Fitting a nanobody to a Sphingobacterium NTF2 family protein

The surface this nanobody covers is mostly helix, edged by loops, and mixes hydrophobic side chains with polar and charged ones. It belongs to a nuclear transport factor 2 family protein from Sphingobacterium.

Target: MTTMNYSIAIIQAIHTFVNAADTRNTFVLAAVMHDAYQNIQDGFFEQKGIFIFSKTRYIELIETKRFGGSPRTIKIESIDERGNIAIAKVILESELLHFSSNITLVNENSEWKILYNVPSIRKKS

Starting nanobody: EVQLVESGGGLVQTGDSLRLSCAASGSTFGISEWAWFRQAPGKQRELVARVDSGGSTFYADFAKVRFTISRDTAKQTVYLQMSSLRPEDTAVYYCAVLIRGRAYWGQGTQVTVSS

The two are predicted to dock like this:
Amino acid sequence: MTTMNYSIAIIQAIHTFVNAADTRNTFVLAAVMHDAYQNIQDGFFEQKGIFIFSKTRYIELIETKRFGGSPRTIKIESIDERGNIAIAKVILESELLHFSSNITLVNENSEWKILYNVPSIRKKS
Amino acid sequence: EVQLVESGGGLVQTGDSLRLSCAASGSTFGISEWAWFRQAPGKQRELVARVDSGGSTFYADFAKVRFTISRDTAKQTVYLQMSSLRPEDTAVYYCAVLIRGRAYWGQGTQVTVSS
Repeated sequence: MTTMNYSIAIIQAIHTFVNAADTRNTFVLAAVMHDAYQNIQDGFFEQKGIFIFSKTRYIELIETKRFGGSPRTIKIESIDERGNIAIAKVILESELLHFSSNITLVNENSEWKILYNVPSIRKKS
Repeated sequence: EVQLVESGGGLVQTGDSLRLSCAASGSTFGISEWAWFRQAPGKQRELVARVDSGGSTFYADFAKVRFTISRDTAKQTVYLQMSSLRPEDTAVYYCAVLIRGRAYWGQGTQVTVSS
């Protein structure tokens, strides 16, 4: 098994993004997210189809308690870092849900920010 | 654009109380959260307290007992009542609001607590 040595700043941005959503710390969440953020997922609760949520909409879902608020464990499977762009494969688990996410980050002004989140979400048995 | 003006800071003694105020003006439609943050020299800015539009509050551990956040919706004003102040509370205190997922910040007010 290959030892993975990833940029600590990218790892910290991912943890900040997840933990801020999980604790509904919306000011921190807003700071770690790029203004052009998109959340692209197949399905939204019981509604089928592709849903694309902007930064504004994602934070609104956290504020209104439709998203977030449940602690999730974080396992970063890989980070493909190409200069100022990174793509991470991240496994998240809460009590009820399993998330397999592709997360895209960009570095602007020496700050890594979350630009895309593409989760595959399933209920746990 | 929303404008935030903090007031009420100053020099006080250990054990004193102080009330900070923050008035919001301009484009205040859609504020969903109000917060106070602080930043001591050489440290990162940290949350002190926040309150949402439904009145639910959250406090950092150091603030839970000694500080109270409140708001006057009619005046578009948020307050931070600080009691039993300690030298480690010395910082610039910033008011912040969240509007549609974006944070807006005041210029800050200095609080200095002498021993």

Every structure and outcome here is computed, with nothing measured at the bench. Residues are numbered sequentially along each chain, without an antibody numbering scheme. Each round swaps nanobody residues in the baseline, the best design so far.

Problem: How would L98F change the nanobody's predicted engagement with the target?

Solution: It weakens engagement sharply. Leu98 in CDR3 rests against the target's Thr26 and Phe27, while the Phe variant has no reliable pose. The rigid ring may fit poorly in this arrangement.

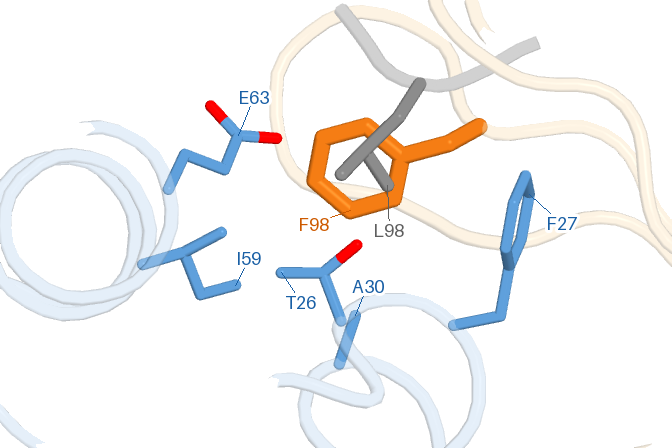
L98F near the target's Thr26 and Phe27, with the old side chain gray, the new one orange and target residues blue. Throughout, dashed lines are the polar contacts of just the one model drawn; some don't hold up in repeat predictions, and the text doesn't count them.

Problem: Is S32N expected to be affinity-enhancing or affinity-reducing?

Solution: Expected to be strongly reducing. Ser32 in CDR1 hydrogen-bonds to the target's Glu63. Asn can donate such bonds too, but its longer reach may spoil the geometry, and no convincing complex emerges.

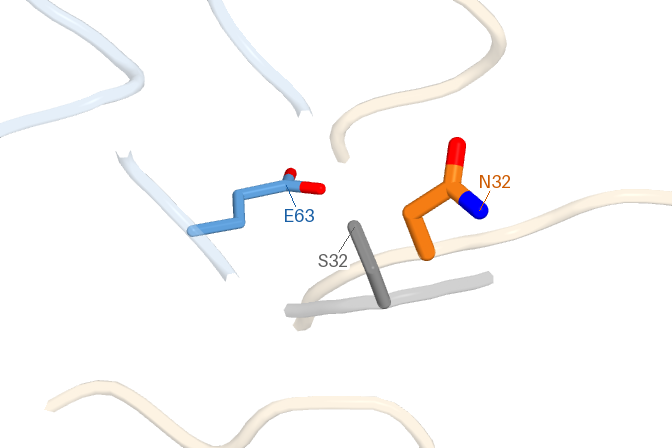
S32N beside the target's Glu63.

Problem: Tighter or looser predicted binding after R50S with L98F?

Solution: Much looser. Arg50 in CDR2 hydrogen-bonds to the backbone of the target's Arg24, probably beyond a serine's reach. But L98F alone already leaves the pose uncertain, so the same result here says little about Ser50.

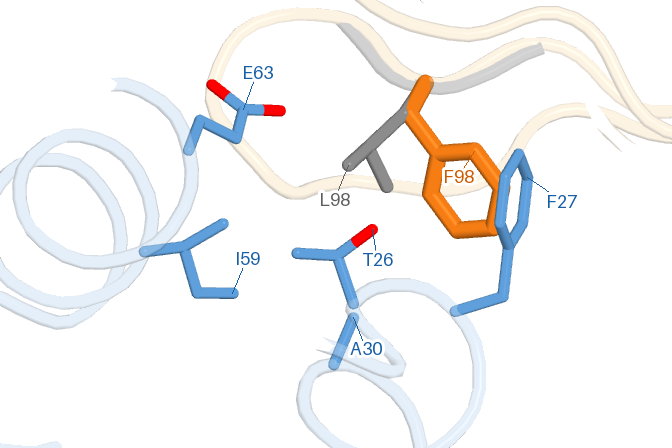
L98F from the double variant, overlaid on the earlier pose near the target's Thr26 and Phe27.

Problem: Does A96D leave modelled binding unchanged?

Solution: No, it falls steeply. Ala96, at the base of CDR3, touches the target's Phe27. Asp yields no dependable pose, plausibly because burying a carboxylate against an aromatic ring is costly.

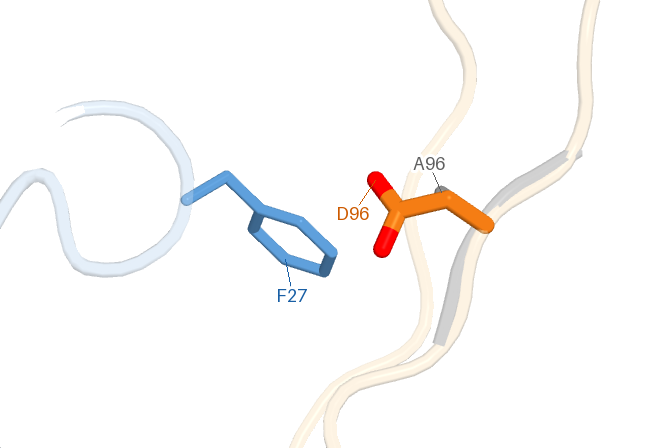
A96D overlaid on the earlier pose beside the target's Phe27.

Problem: Would dropping L98W from the panel mean missing a better binder?

Solution: No, predicted binding declines badly. Leucine's contacts with the target's Thr26 and Phe27 give way to an unsettled complex. As with Phe, the ring may be hard to accommodate in the starting pose.

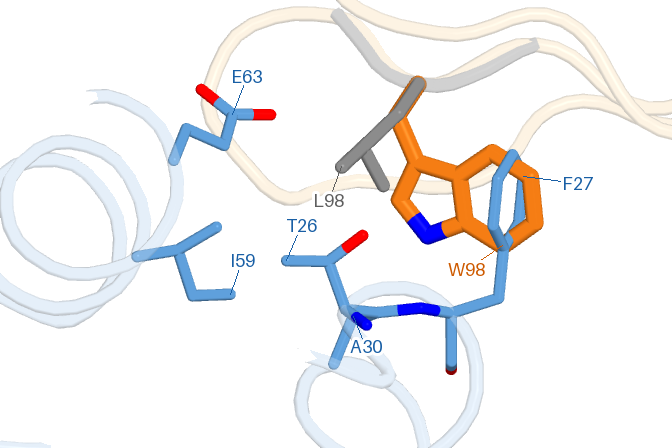
L98W overlaid on the earlier pose near the target's Thr26 and Phe27.

Problem: What would G101F do to modelled engagement?

Solution: It strengthens engagement. Gly101 in CDR3 only grazes the target, whereas Phe lies against its helical Thr56, Ile59, Glu60 and Glu63, probably filling unused space.

The pose also shifts. Framework residues Phe37 and Gln44 now meet the target's Ala31 and Ala9, respectively, and Gln39 hydrogen-bonds to the backbone of its Ser110. In CDR1, Ser32 loses its bond to the target's Glu63, and Glu33 lets go of the target's Thr26. G101F joins the baseline.

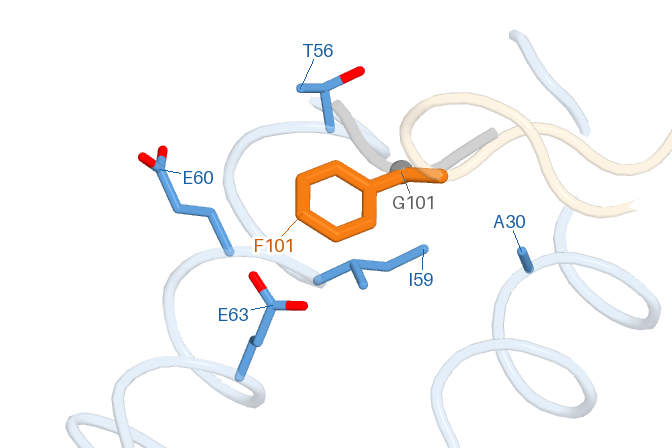
G101F with the target's Thr56, Ile59, Glu60 and Glu63.

Problem: Should we expect V97G to enhance or reduce affinity?

Solution: Reduce it, by a lot. Val97 in CDR3 merely brushes the target's Phe27, so contacts hardly explain why the Gly variant lacks a credible pose. Valine may instead brace the loop's base.

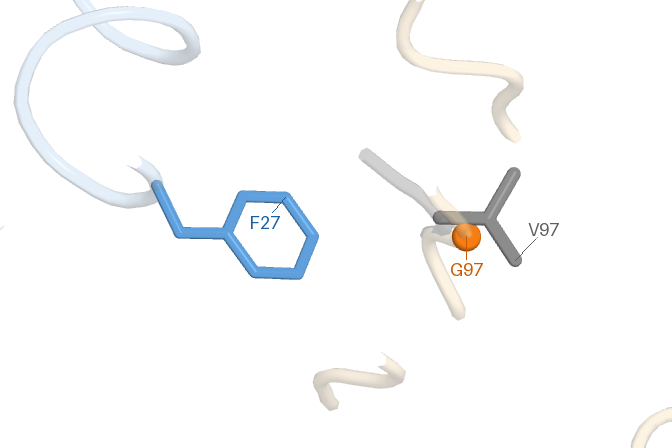
V97G overlaid on the earlier pose near the target's Phe27.

Problem: Does the model bind tighter or looser after A96I?

Solution: Far looser. Ile keeps the hydrophobic character of Ala96 against the target's Phe27, yet the pose becomes unreliable. Together with A96D, this suggests room for only a very small side chain.

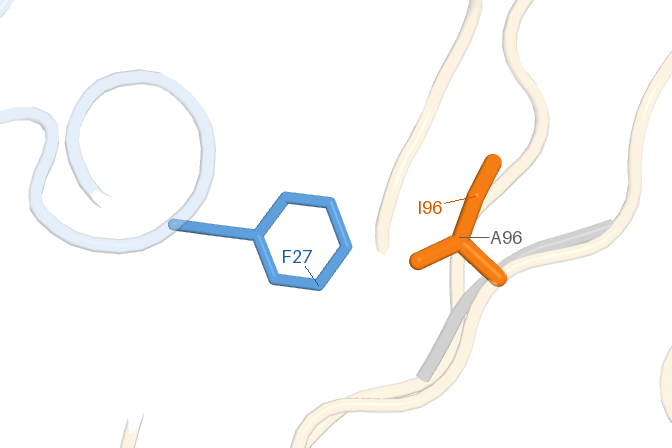
A96I beside the target's Phe27.

Problem: Do E33Q and R50I together leave predicted binding unchanged?

Solution: No, it rises greatly. In the baseline, Glu33 and Arg50 both touch the target's Phe27, and Arg50 hydrogen-bonds to its Asn25. Gln33 and Ile50 give up that bond but keep the ring contacts. Neutral neighbors likely suit a hydrophobic ring better, though neither swap can be credited separately. Both enter the baseline.

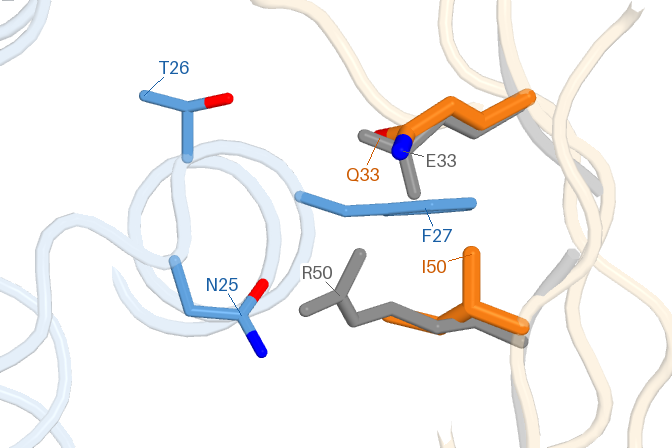
E33Q and R50I around the target's Asn25, Thr26 and Phe27.

Problem: If we set A103V aside, do we miss a better binder?

Solution: No, it is predicted to bind about the same. Ala103 in CDR3 touches the target's Ala31, and Val also reaches its Phe27 and Ala30. The extra contact brings no clear benefit, so Ala stays.

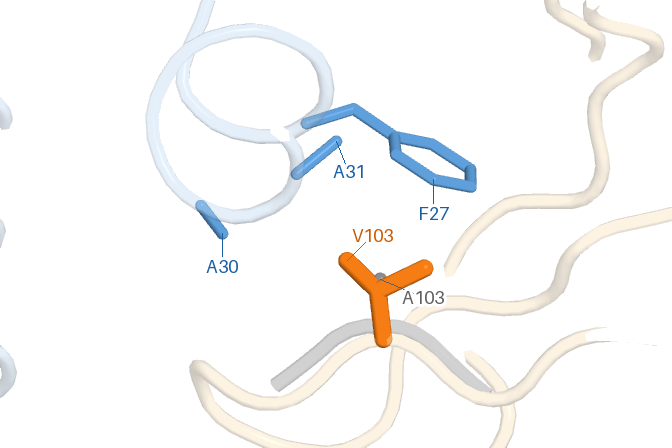
A103V with the target's Phe27, Ala30 and Ala31.

Problem: How would Q33F with A103P change computed engagement?

Solution: They weaken it severely. Gln33 contacts the target's Phe27 and Ala103 its Ala31, but the variant finds no trustworthy pose. Phe might crowd the target's ring, or Pro might distort CDR3; the pair cannot tell us which.

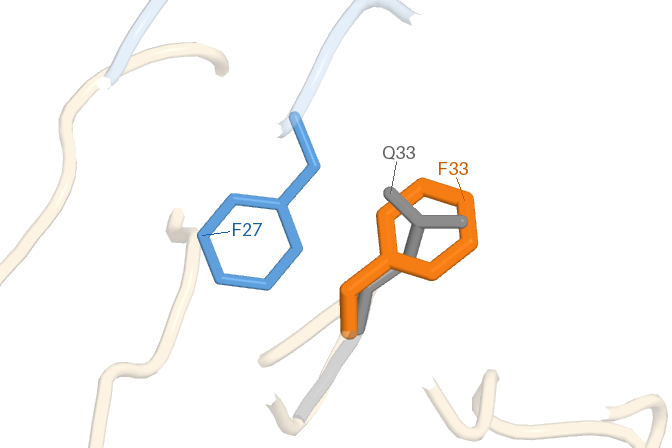
Q33F overlaid on the earlier pose beside the target's Phe27.

Problem: Is F101K expected to enhance affinity or reduce it?

Solution: Neither. Like Phe, Lys lies along the target's Thr56, Ile59 and Glu60, and it turns the contact with Glu63 into a salt bridge. Reaching this helix seems to matter more than being aromatic. The baseline keeps Phe101.

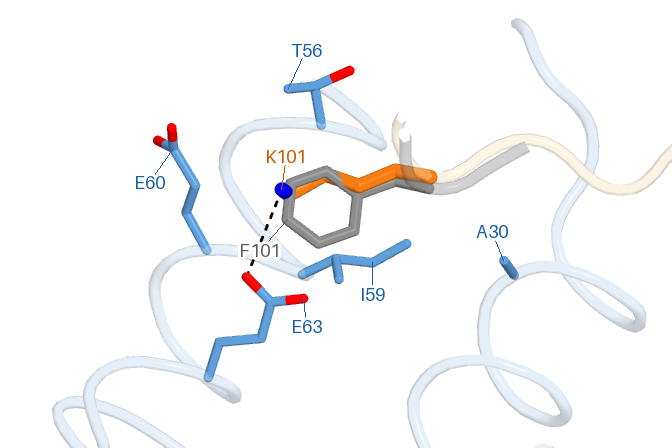
F101K with the target's Thr56, Ile59, Glu60 and Glu63.

Problem: Tighter or looser predicted binding after F58R?

Solution: Neither, really. Phe58 in CDR2 skims the target's Asn25, and Arg makes fuller contact there. This looks like a tolerant edge of the interface, and Phe58 remains.

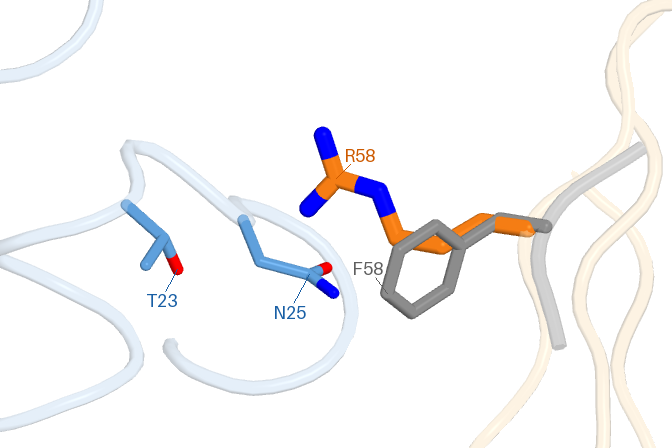
F58R near the target's Thr23 and Asn25.

Problem: Is modelled binding unchanged by A35Y with I50L?

Solution: No, it drops heavily. Ala35 in CDR1 and Ile50 both sit against the target's Phe27, and the variant cannot be placed with confidence. Crowding by Tyr is plausible, but leucine's different branching could also matter.

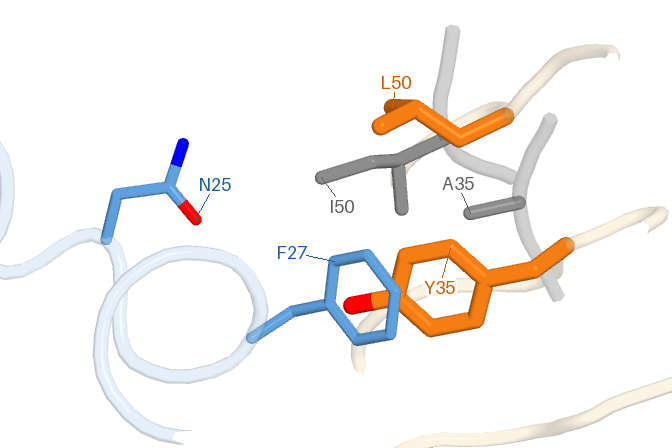
A35Y and I50L near the target's Asn25 and Phe27.

Problem: Would leaving out L98K cost us a better binder?

Solution: Yes, it is predicted to bind better. By now Leu98 contacts only the target's Phe27. Lys keeps that contact, adds the target's Thr26 and forms a salt bridge with its Glu63. A flexible hydrocarbon stem with a charged tip seems well suited to this boundary between ring and acid. L98K joins the baseline.

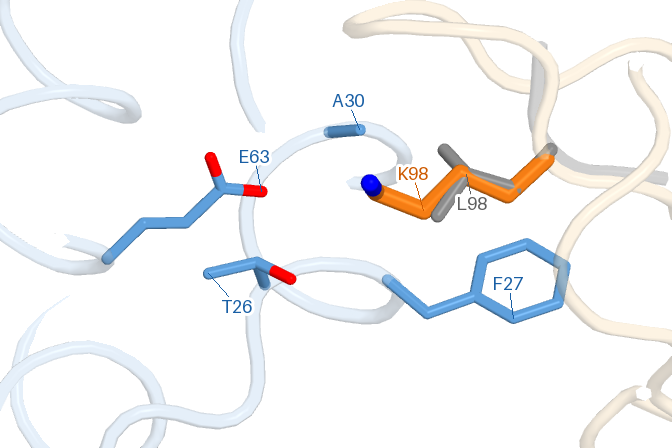
L98K with the target's Thr26, Phe27 and Glu63.

Problem: How would K98V alter predicted engagement?

Solution: It weakens engagement drastically, leaving no clear pose. Short, branched Val cannot form the salt bridge to the target's Glu63, and probably struggles to span its Thr26 and Phe27 as Lys does.

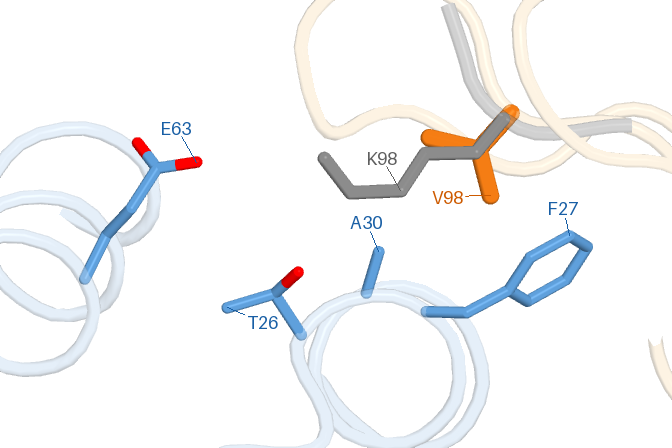
K98V near the target's Thr26, Phe27 and Glu63.

Problem: Is K98Y expected to be affinity-enhancing or affinity-reducing?

Solution: Expected to be neither. Tyr gives up the salt bridge but hydrogen-bonds to the target's Thr26 and packs against its Thr26, Phe27 and Ala30. Elsewhere, framework Lys43 loses touch with the target's Gln12. So a ring can fit at 98, unlike earlier, perhaps thanks to the hydroxyl or the changed pose and neighbors. Lys98 stays.

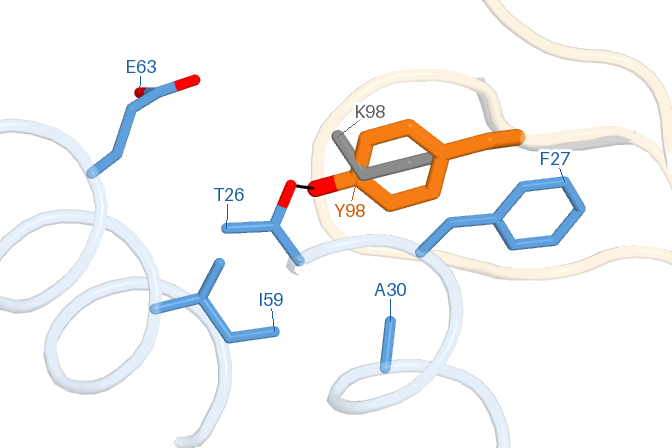
K98Y with the target's Thr26, Phe27 and Ala30.

Problem: Tighter or looser modelled binding after A35W?

Solution: Much looser. Ala35 tucks a single methyl against the target's Phe27, and with Trp there is no reliable complex. Overcrowding is the likely reason, which would also fit the Tyr35 variant.

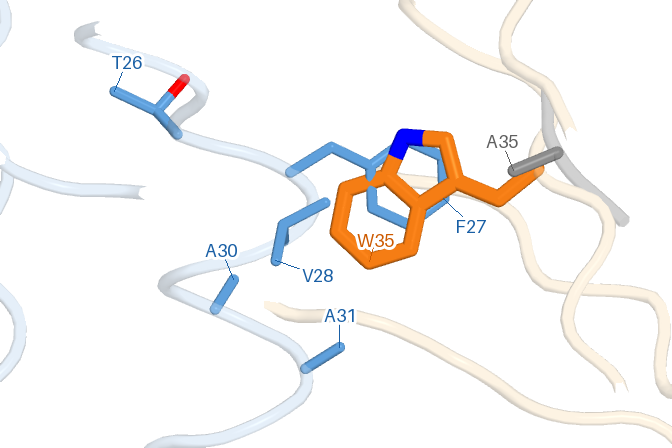
A35W overlaid on the earlier pose near the target's Phe27 and its neighbors.

The best design overall carries E33Q, R50I, L98K and G101F. It has a confidently modelled interface and is predicted to bind far better than the start.

Final nanobody: EVQLVESGGGLVQTGDSLRLSCAASGSTFGISQWAWFRQAPGKQRELVAIVDSGGSTFYADFAKVRFTISRDTAKQTVYLQMSSLRPEDTAVYYCAVKIRFRAYWGQGTQVTVSS

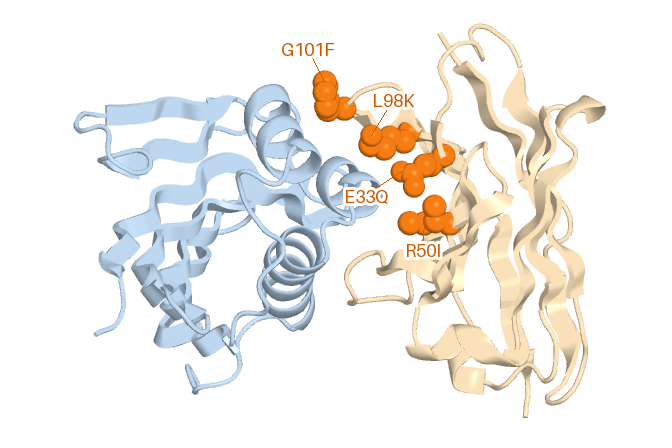
The final complex, with the target pale blue, the nanobody pale orange and side chains that differ from the start as orange spheres.

The predictions favor a snug, largely uncharged pocket around the target's Phe27, built from the nanobody's Gln33, Ala35, Phe37, Ile50 and Ala96 and the stem of Lys98. Position 98 does best with a long side chain ending in a polar group, either Lys reaching the target's Glu63 or Tyr bonding to its Thr26. Position 101 favors enough length to lie on the target's Thr56 and Ile59, with Phe and Lys performing alike.

The framework extends the modelled interface. Gln39 and Gln44 hydrogen-bond to the target's backbone at Ser110 and Trp112, and Arg45 pairs with its Glu111, while Arg102 in CDR3 pairs with its Asp35. No round tests these positions.

The predictions argue against bulk at nanobody position 35, bulk or negative charge at 96, Gly at 97 and Val at 98. In the starting pose, they also disfavor Asn at 32 and Phe or Trp at 98. Added contact at 58 or 103 brings no clear predicted gain.